User: The target is a DUF4129 domain-containing protein from Micrococcales.

Target sequence: MPAPLPEAVADELTRLVRRWQALPLDQALSFSAPVRALAQQYAAARHPGIPLPDLGPAVLPDQLTVVLYDALAAGDVTPAAAHADLVGLRRTLSARPNAGSRPVE

Starting binder: MKTWRDLIREMLEEGVTDAEEVARRIREFLRENGIDLEEFVEFWRFMRERYAFQPEEYLRKAREKGLFDAIDEALEELLNA

Backbone model:
């Protein structure tokens, strides 16, 4: 049975995924590049030379989760580094999509 | 936006576990998002086991209720269509 994700990493993934799910499509598309770049970075350590399939923003968070899990399990990234990577992504998402001060009723 | 996880949650909440209905919903999801079926199947086969270790309760419930097995069957139906 594979080990669970470290708690701090799992918490950040959950926050990131929930934030992503709340984005309108156009904002998710605009943020896809940095998320995909991180996912590709983790994937390359386990699957060198194999590009991450482009399944679009509706699947990208799950792709990130999968490649991160495998990179952690293989020791290709430390839990602290993974946590920092995810915090950075979440802060990027938080800084842009919800700048509006007029929520719809 | 509606993500793959949102579709799983919706099917769970609606009590959908029939492979034919799941296949219809997945076909629409793939079409709406421009997703290649064969690449998605490879993704799902790799991903399904990793959902069991996620903290989100609805994912665990989806597995327990047989929705992941229904997704497996639905994808096989779509591949053979």
């Amino acid at each position: 049975m594979p080990a669970p994700l470290p708690e701090a990493v799992a918490d950040e993934l959950t926050r990131l995924v929930r934030r992503w799910q709340a984005l309108p499509l156009d904002q998710a598309l605009s943020f896809s590049a940095p998320v995909r770049a991180l996912a590709q970075q983790y994937a390359a350590a386990r699957h060198p030379g194999i590009p991450l399939p482009d399944l679009g923003p509706a699947v990208l968070p799950d792709q990130l989760t999968v490649v991160l899990y495998d990179a952690l399990a293989a020791g290709d990234v430390t839990p602290a580094a993974a946590h920092a990577d995810l915090v950075g992504l979440r802060r990027t998402l938080s800084a842009r999509p919800n700048a509006g001060s007029r929520p719809v009723e | 936006m509606k993500t793959w996880r949102d579709l799983i949650r919706e099917m769970l909440e609606e009590g959908v576990t029939d492979a034919e209905e799941v296949a219809r919903r997945i076909r629409e999801f793939l079409r709406e998002n421009g997703i290649d079926l064969e690449e998605f199947v490879e993704f799902w086969r790799f991903m399904r086991e990793r959902y069991a270790f996620q903290p989100e309760e609805y994912l665990r419930k989806a597995r327990e209720k047989g929705l992941f097995d229904a997704i497996d069957e639905a994808l096989e139906e779509l591949l053979n269509a």

Reply: Every structure and outcome here is a computational prediction, with no lab measurement behind it.

User: Does mutating the binder's lysine 2 to arginine and alanine 70 to isoleucine retain, exceed or fall short of the starting binding?

Reply: It is predicted to exceed it, making this mutant the current lead. Loop residue 2 only grazes target Ala58 either way, and residue 70, in helix 5, has no lasting target contact. Binder Met1 gains packing on target Trp20, and binder Asn33 on Ala58, but neither mutation's own contacts explain the gain.

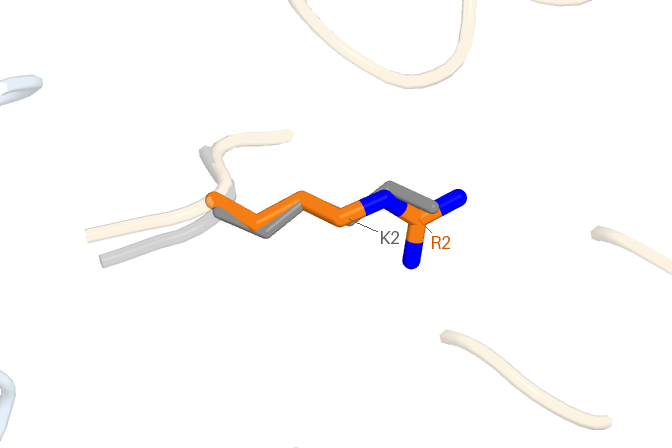
Lysine 2 to arginine, with the old side chain gray and the new one orange; target residues, blue in other close-ups, are too distant to draw. Throughout, dashed lines are the polar contacts of just the one model drawn; the text counts only contacts that most of the models share.

User: How would you classify glutamine 54 to serine with glutamate 56 to tyrosine: enhancing, neutral or detrimental?

Reply: Detrimental to predicted affinity. In this binder loop, Ser54 loses a faint contact with target Thr65, while Tyr56 trades a salt bridge with target Arg18 for hydrogen bonding and packing with Thr14. Either mutation could be responsible.

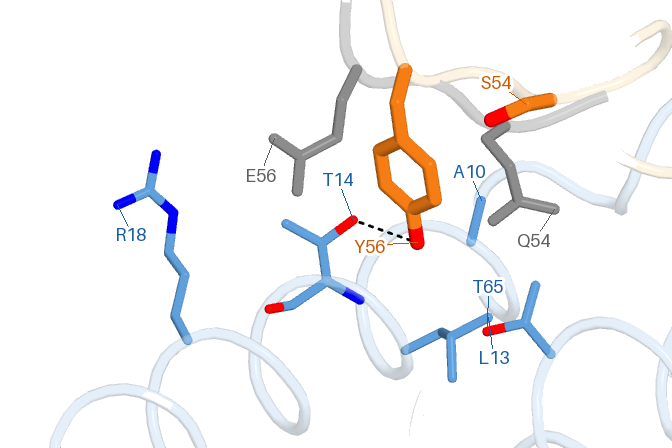
Glutamine 54 to serine and glutamate 56 to tyrosine, with target Thr14, Arg18 and Thr65.

User: Would glutamate 56 to methionine disrupt binding?

Reply: No, modelled binding looks undisturbed, and the current lead stays. Methionine gives up the bridge to target Arg18 and rests against Thr14, suggesting that this charge pair is replaceable.

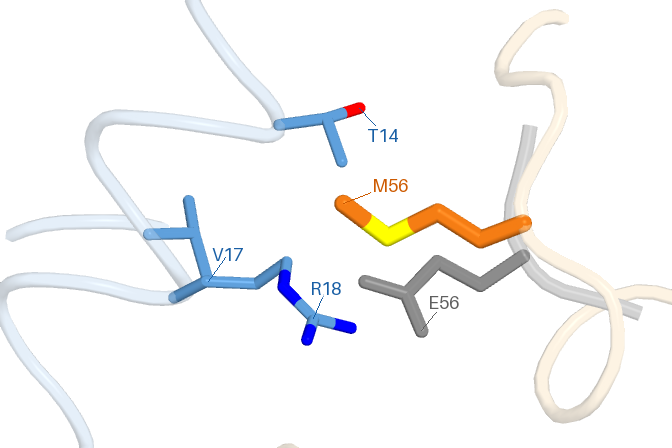
Glutamate 56 to methionine, with target Thr14, Val17 and Arg18.

User: How does arginine 5 to lysine with glutamate 56 to isoleucine compare with the current lead?

Reply: Its predicted binding falls short. In helix 1, Lys5 keeps the salt bridge to target Asp62 but loses arginine's packing on Val17. Ile56 loses the bridge to target Arg18 and, unlike methionine, finds no steady substitute. Both losses may contribute.

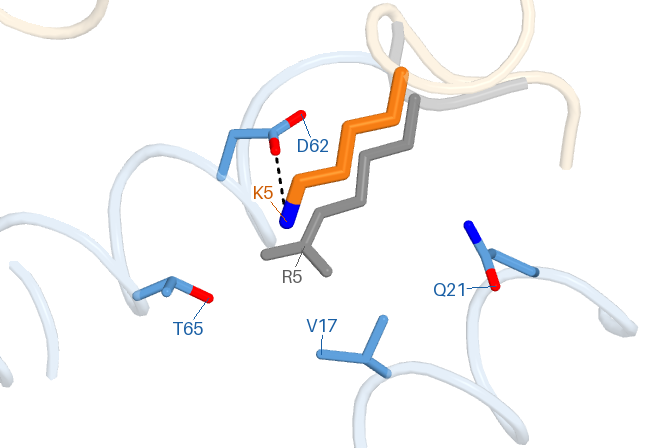
Arginine 5 to lysine, with target Val17 and Asp62.

User: Classify the effect of threonine 3 to phenylalanine with arginine 5 to threonine.

Reply: Detrimental, by the prediction. Phe3, in the opening loop, spreads across target Val17, Trp20, Gln21, Ala58 and Pro61. However, the short Thr5 loses both the Val17 packing and the Asp62 bridge, and binder Met1 loses a backbone hydrogen bond to target Leu23. The added aromatic surface apparently does not compensate.

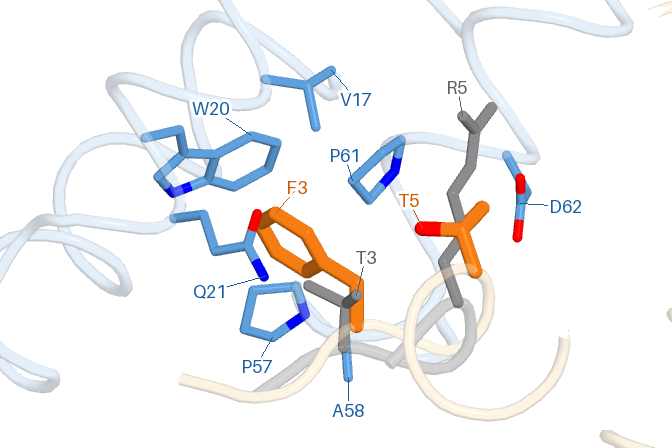
Threonine 3 to phenylalanine and arginine 5 to threonine, with target Val17, Trp20, Gln21 and Asp62.

User: Would arginine 5 to glutamine alone disrupt binding?

Reply: No, it is expected to bind about as well, so the current lead stands. Glutamine leaves target Val17 but replaces the Asp62 salt bridge with a hydrogen bond. A neutral donor of sufficient reach seems able to serve this carboxylate.

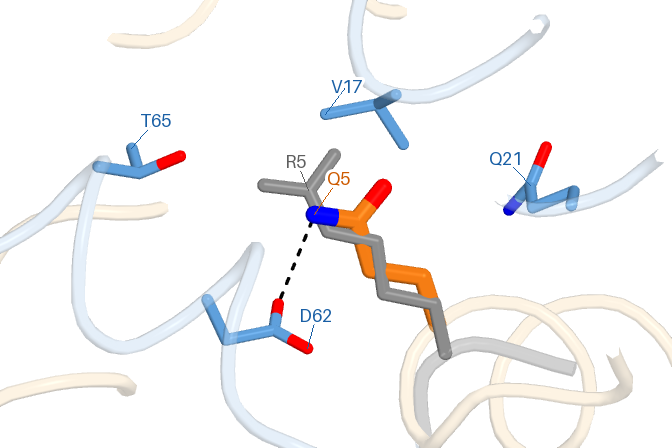
Arginine 5 to glutamine, with target Val17 and Asp62.

User: Does arginine 5 to lysine with phenylalanine 53 to tryptophan match, beat or trail the current lead?

Reply: It trails in computed binding. Trp53, in helix 3, lies against target Pro2 and Tyr69 as phenylalanine does. Lys5 loses target Val17 and this time the Asp62 salt bridge too. That is a plausible cause, though the bulkier ring cannot be excluded.

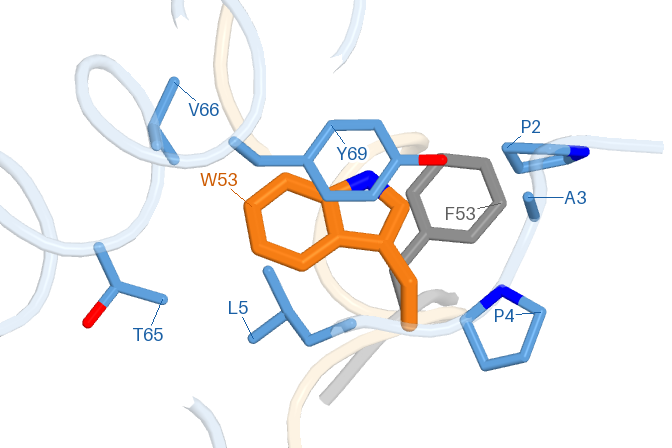
Phenylalanine 53 to tryptophan, with target Pro2 and Tyr69.

User: Is phenylalanine 29 to leucine enhancing, neutral or detrimental?

Reply: Detrimental to modelled affinity. From helix 2, Phe29 covers target Ala58 and Val59, whereas leucine only brushes Ala58. The smaller side chain probably lacks the reach for this nonpolar target loop.

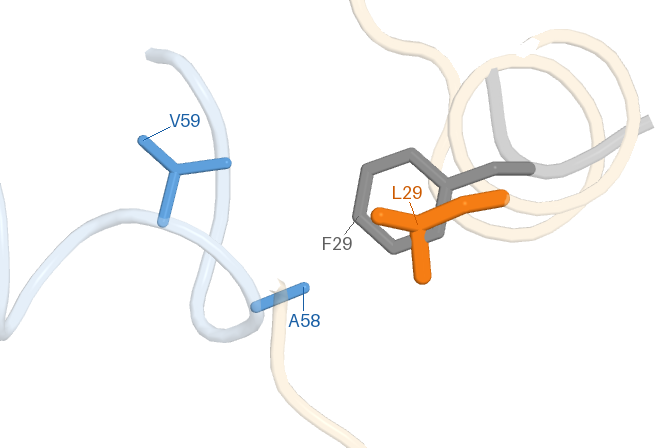
Phenylalanine 29 to leucine, with target Ala58 and Val59.

User: Would alanine 81 to glutamine disrupt binding?

Reply: No, it enhances predicted binding and joins the current lead. Neither residue at the binder's C-terminus holds a target contact, and binder Glu56 loses its bridge to target Arg18, so the contacts leave this gain unexplained.

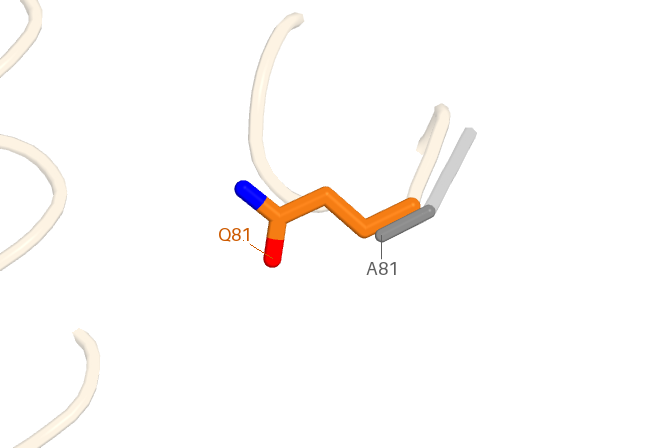
Alanine 81 to glutamine, with no target residue near enough to draw.

User: Does aspartate 6 to arginine retain, exceed or fall short of the current lead's binding?

Reply: It is predicted to fall far short. Asp6, in helix 1, hydrogen-bonds to target Gln21, which arginine scarcely meets. A short carboxylate can accept a bond from that amide, while arginine is long and only donates. Binder Met1 and Arg5 also lose some packing, suggesting that the disturbance spreads.

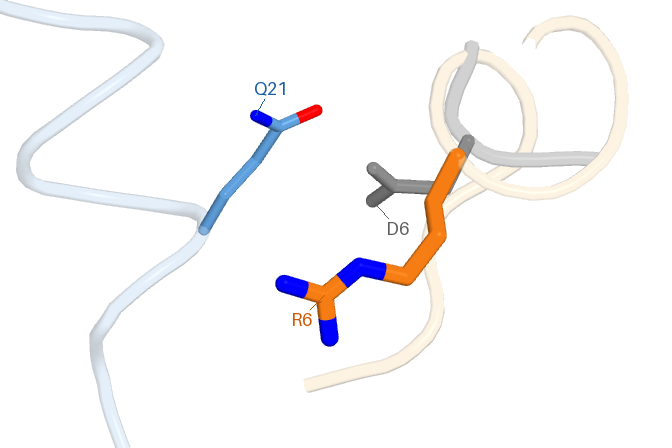
Aspartate 6 to arginine, with target Gln21.

User: How would you classify phenylalanine 53 to glutamate?

Reply: Neutral for computed affinity, and it is not carried forward. Glutamate loses target Pro2 but still leans on Tyr69, so an aromatic ring appears optional here.

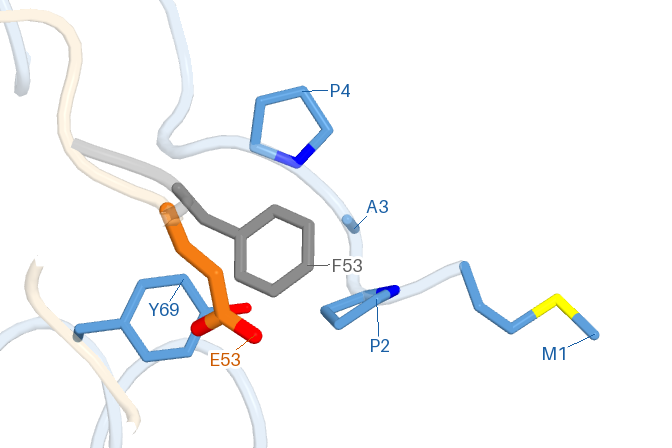
Phenylalanine 53 to glutamate, with target Pro2 and Tyr69.

User: Would phenylalanine 29 to tyrosine with phenylalanine 43 to arginine disrupt binding?

Reply: Yes, predicted binding is severely disrupted. The mutant cannot be placed reliably, so its contacts are unknown. In the current lead, Phe29 covers target Ala58 and Val59, and Phe43, in helix 3, sits among target Leu55, Val59, Asp62, Gln63 and Val66. Burying a charge in that largely nonpolar patch may be costly, but the tyrosine could also contribute.

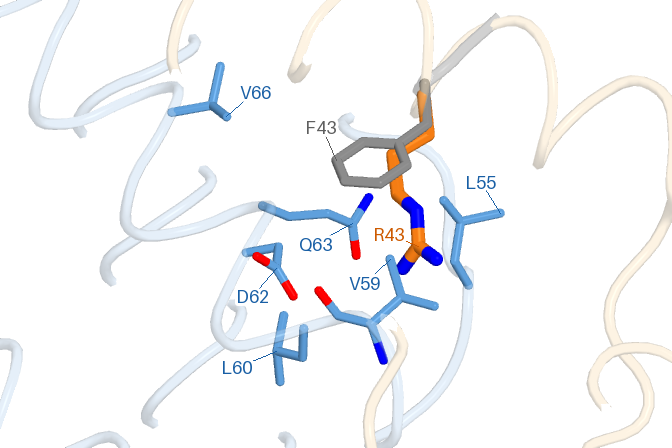
Phenylalanine 43 to arginine, overlaid on the current lead's pose, with target Leu55, Val59, Asp62 and Val66.

User: Where does methionine 1 to arginine with aspartate 6 to threonine stand against the current lead?

Reply: Far below it in expected binding. Met1 nestles among target Trp20, Leu25, Ala28, Pro57 and Ala58. Arg1 hydrogen-bonds to the target backbone at Trp20 and Leu23, but keeps only the Leu25 packing. Thr6 meanwhile loses the hydrogen bond to target Gln21. Both sites plausibly suffer, though their shares cannot be separated.

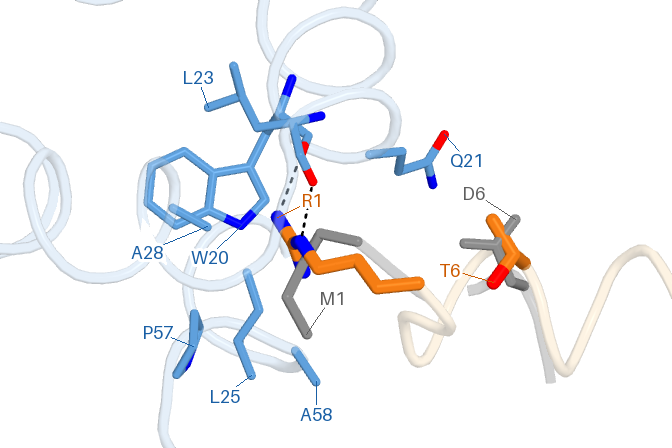
Methionine 1 to arginine and aspartate 6 to threonine, with target Trp20, Gln21, Leu23 and Leu25.

User: Classify the effect of asparagine 33 to leucine.

Reply: Detrimental to predicted affinity. Asn33, in helix 2, rests on target Ala58. Leucine hardly reaches it, and binder Phe29 slips off target Val59. Fit seems to matter more here than added hydrophobicity.

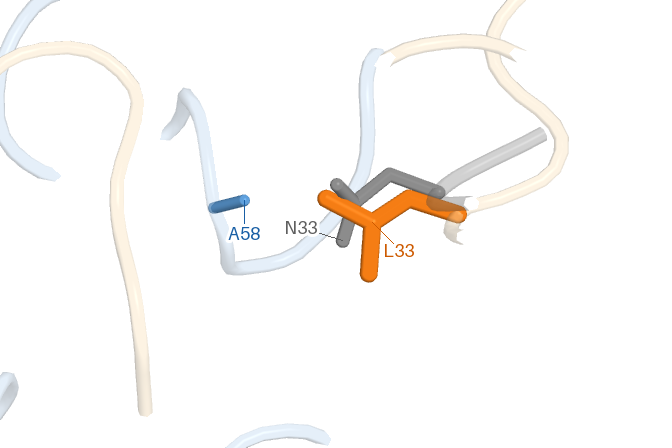
Asparagine 33 to leucine, with target Ala58.

User: Would arginine 5 to tyrosine with aspartate 6 to glutamate disrupt binding?

Reply: Yes, modelled binding drops sharply. Tyr5 stays against target Val17 and Asp62, with a backbone hydrogen bond to the latter, but forfeits the salt bridge and a hydrogen bond to target Thr65. Glu6 still bonds to target Gln21, so keeping that bond is not enough to protect this mutant.

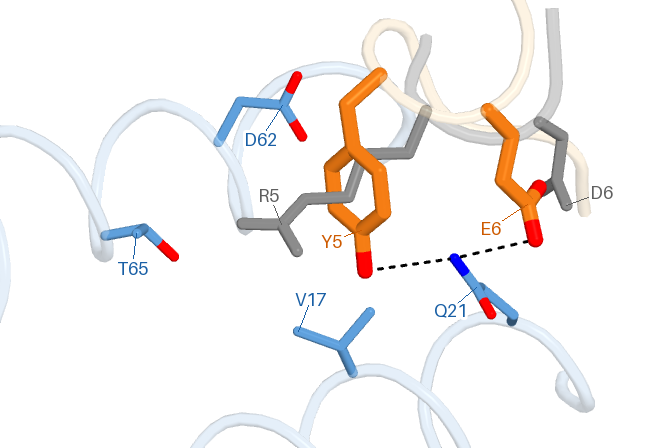
Arginine 5 to tyrosine and aspartate 6 to glutamate, with target Val17, Gln21, Asp62 and Thr65.

User: Does glutamine 54 to tyrosine retain, exceed or fall short of the current lead's binding?

Reply: It retains it in the prediction, and the current lead is unchanged. Tyrosine keeps the contact with target Thr65 and adds a hydrogen bond to Asp62, perhaps of little value because binder Arg5 already engages that carboxylate.

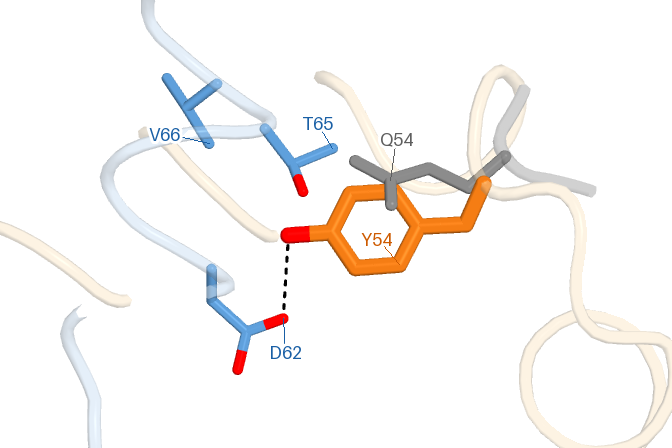
Glutamine 54 to tyrosine, with target Asp62 and Thr65.

User: Is arginine 5 to tyrosine with phenylalanine 53 to valine enhancing, neutral or detrimental?

Reply: Detrimental to computed affinity. Tyr5 again lacks the bridge to target Asp62 and the bond to Thr65, while Val53 keeps target Tyr69 and swaps Pro2 for Leu5. Since position 53 tolerates glutamate, Tyr5 is the likelier cause. The steeper drop when Tyr5 accompanies Glu6 hints that lengthening Asp6 has its own cost.

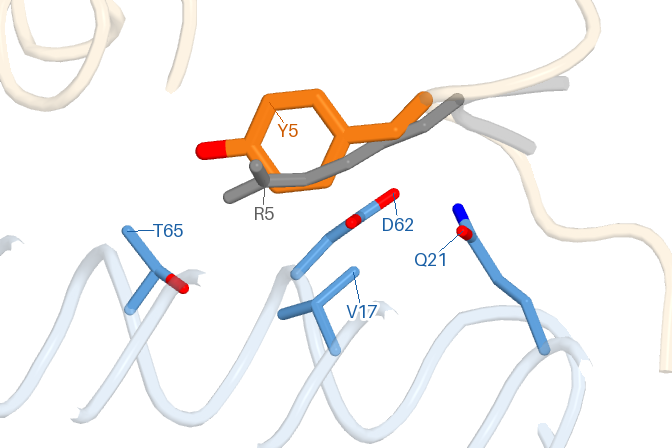
Arginine 5 to tyrosine, with target Val17, Asp62 and Thr65.

User: Would glutamate 39 to asparagine with phenylalanine 46 to leucine disrupt binding?

Reply: No, binding is predicted to improve, and both mutations enter the current lead. Glancing contacts along helix 3 become closer packing, with Asn39 on target Pro53 and Leu46 on target Val66. Binder Met47 also gains target Thr65. Smaller side chains may let the helix settle better, though neither mutation can be credited alone.

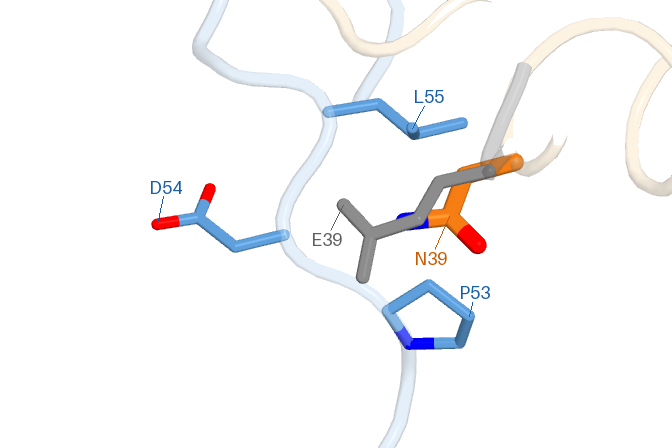
Glutamate 39 to asparagine, with target Pro53, Asp54 and Leu55.

User: Does methionine 47 to leucine match, beat or trail the current lead?

Reply: It beats it in predicted binding and is kept. Leu47, in helix 3, holds target Asp62 and Val66 while releasing Thr65, and binder Phe43 gains packing on Val66. The less flexible leucine may fit this helical surface better, though contacts elsewhere are both gained and lost.

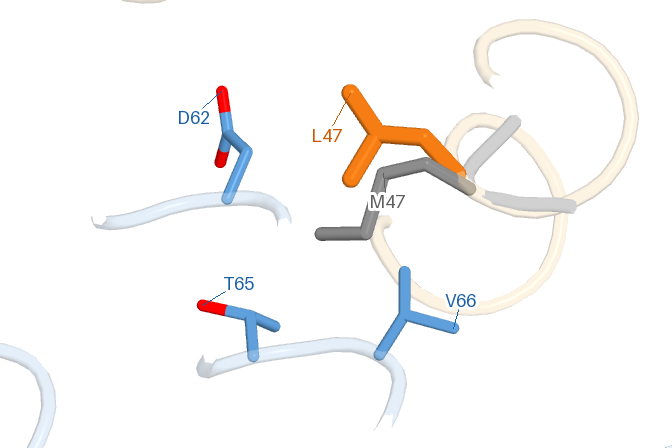
Methionine 47 to leucine, with target Asp62, Thr65 and Val66.

User: Which design is best overall?

Reply: That mutant, which is predicted to bind far better than the start. It carries lysine 2 to arginine, glutamate 39 to asparagine, phenylalanine 46 to leucine, methionine 47 to leucine, alanine 70 to isoleucine and alanine 81 to glutamine.

Final binder: MRTWRDLIREMLEEGVTDAEEVARRIREFLRENGIDLENFVEFWRLLRERYAFQPEEYLRKAREKGLFDIIDEALEELLNQ

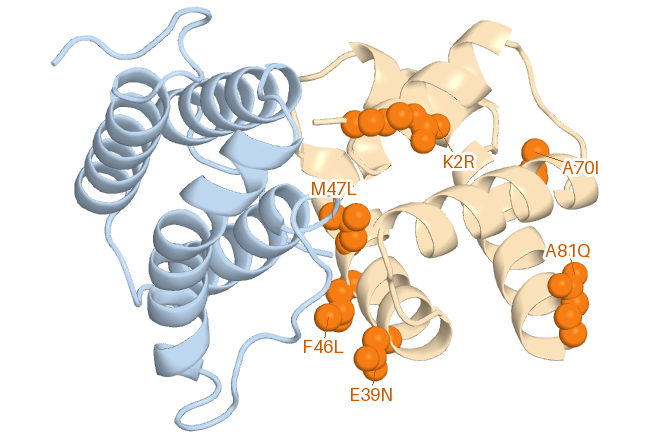
The final complex, with the target pale blue, the binder pale orange and side chains that differ from the start as orange spheres.

User: What does this target want from a binder?

Reply: The predictions favor nonpolar packing in two regions. One takes binder Met1, among target Trp20, Leu25, Ala28 and Pro57. The other, spanning target Leu55, Ala58, Val59 and Val66, takes binder Phe29, Phe43 and Leu47, with compact Asn33 beside Ala58 and the pair Asn39 and Leu46 along helix 3.

For polar contacts, they favor a short acceptor, binder Asp6, facing target Gln21, and arginine or glutamine at binder position 5 facing target Asp62. Binder Tyr51 also bonds to Asp62 and binder Arg50 pairs with target Asp70, though no mutant tests them. Binder positions 53, 54 and 56 each tolerate a substitution.

The predictions argue against arginine at binder position 6 and leucine at 29 or 33. On the weaker evidence of paired mutations, they also disfavor arginine at the nonpolar positions 1 and 43, and lysine, threonine or tyrosine at 5.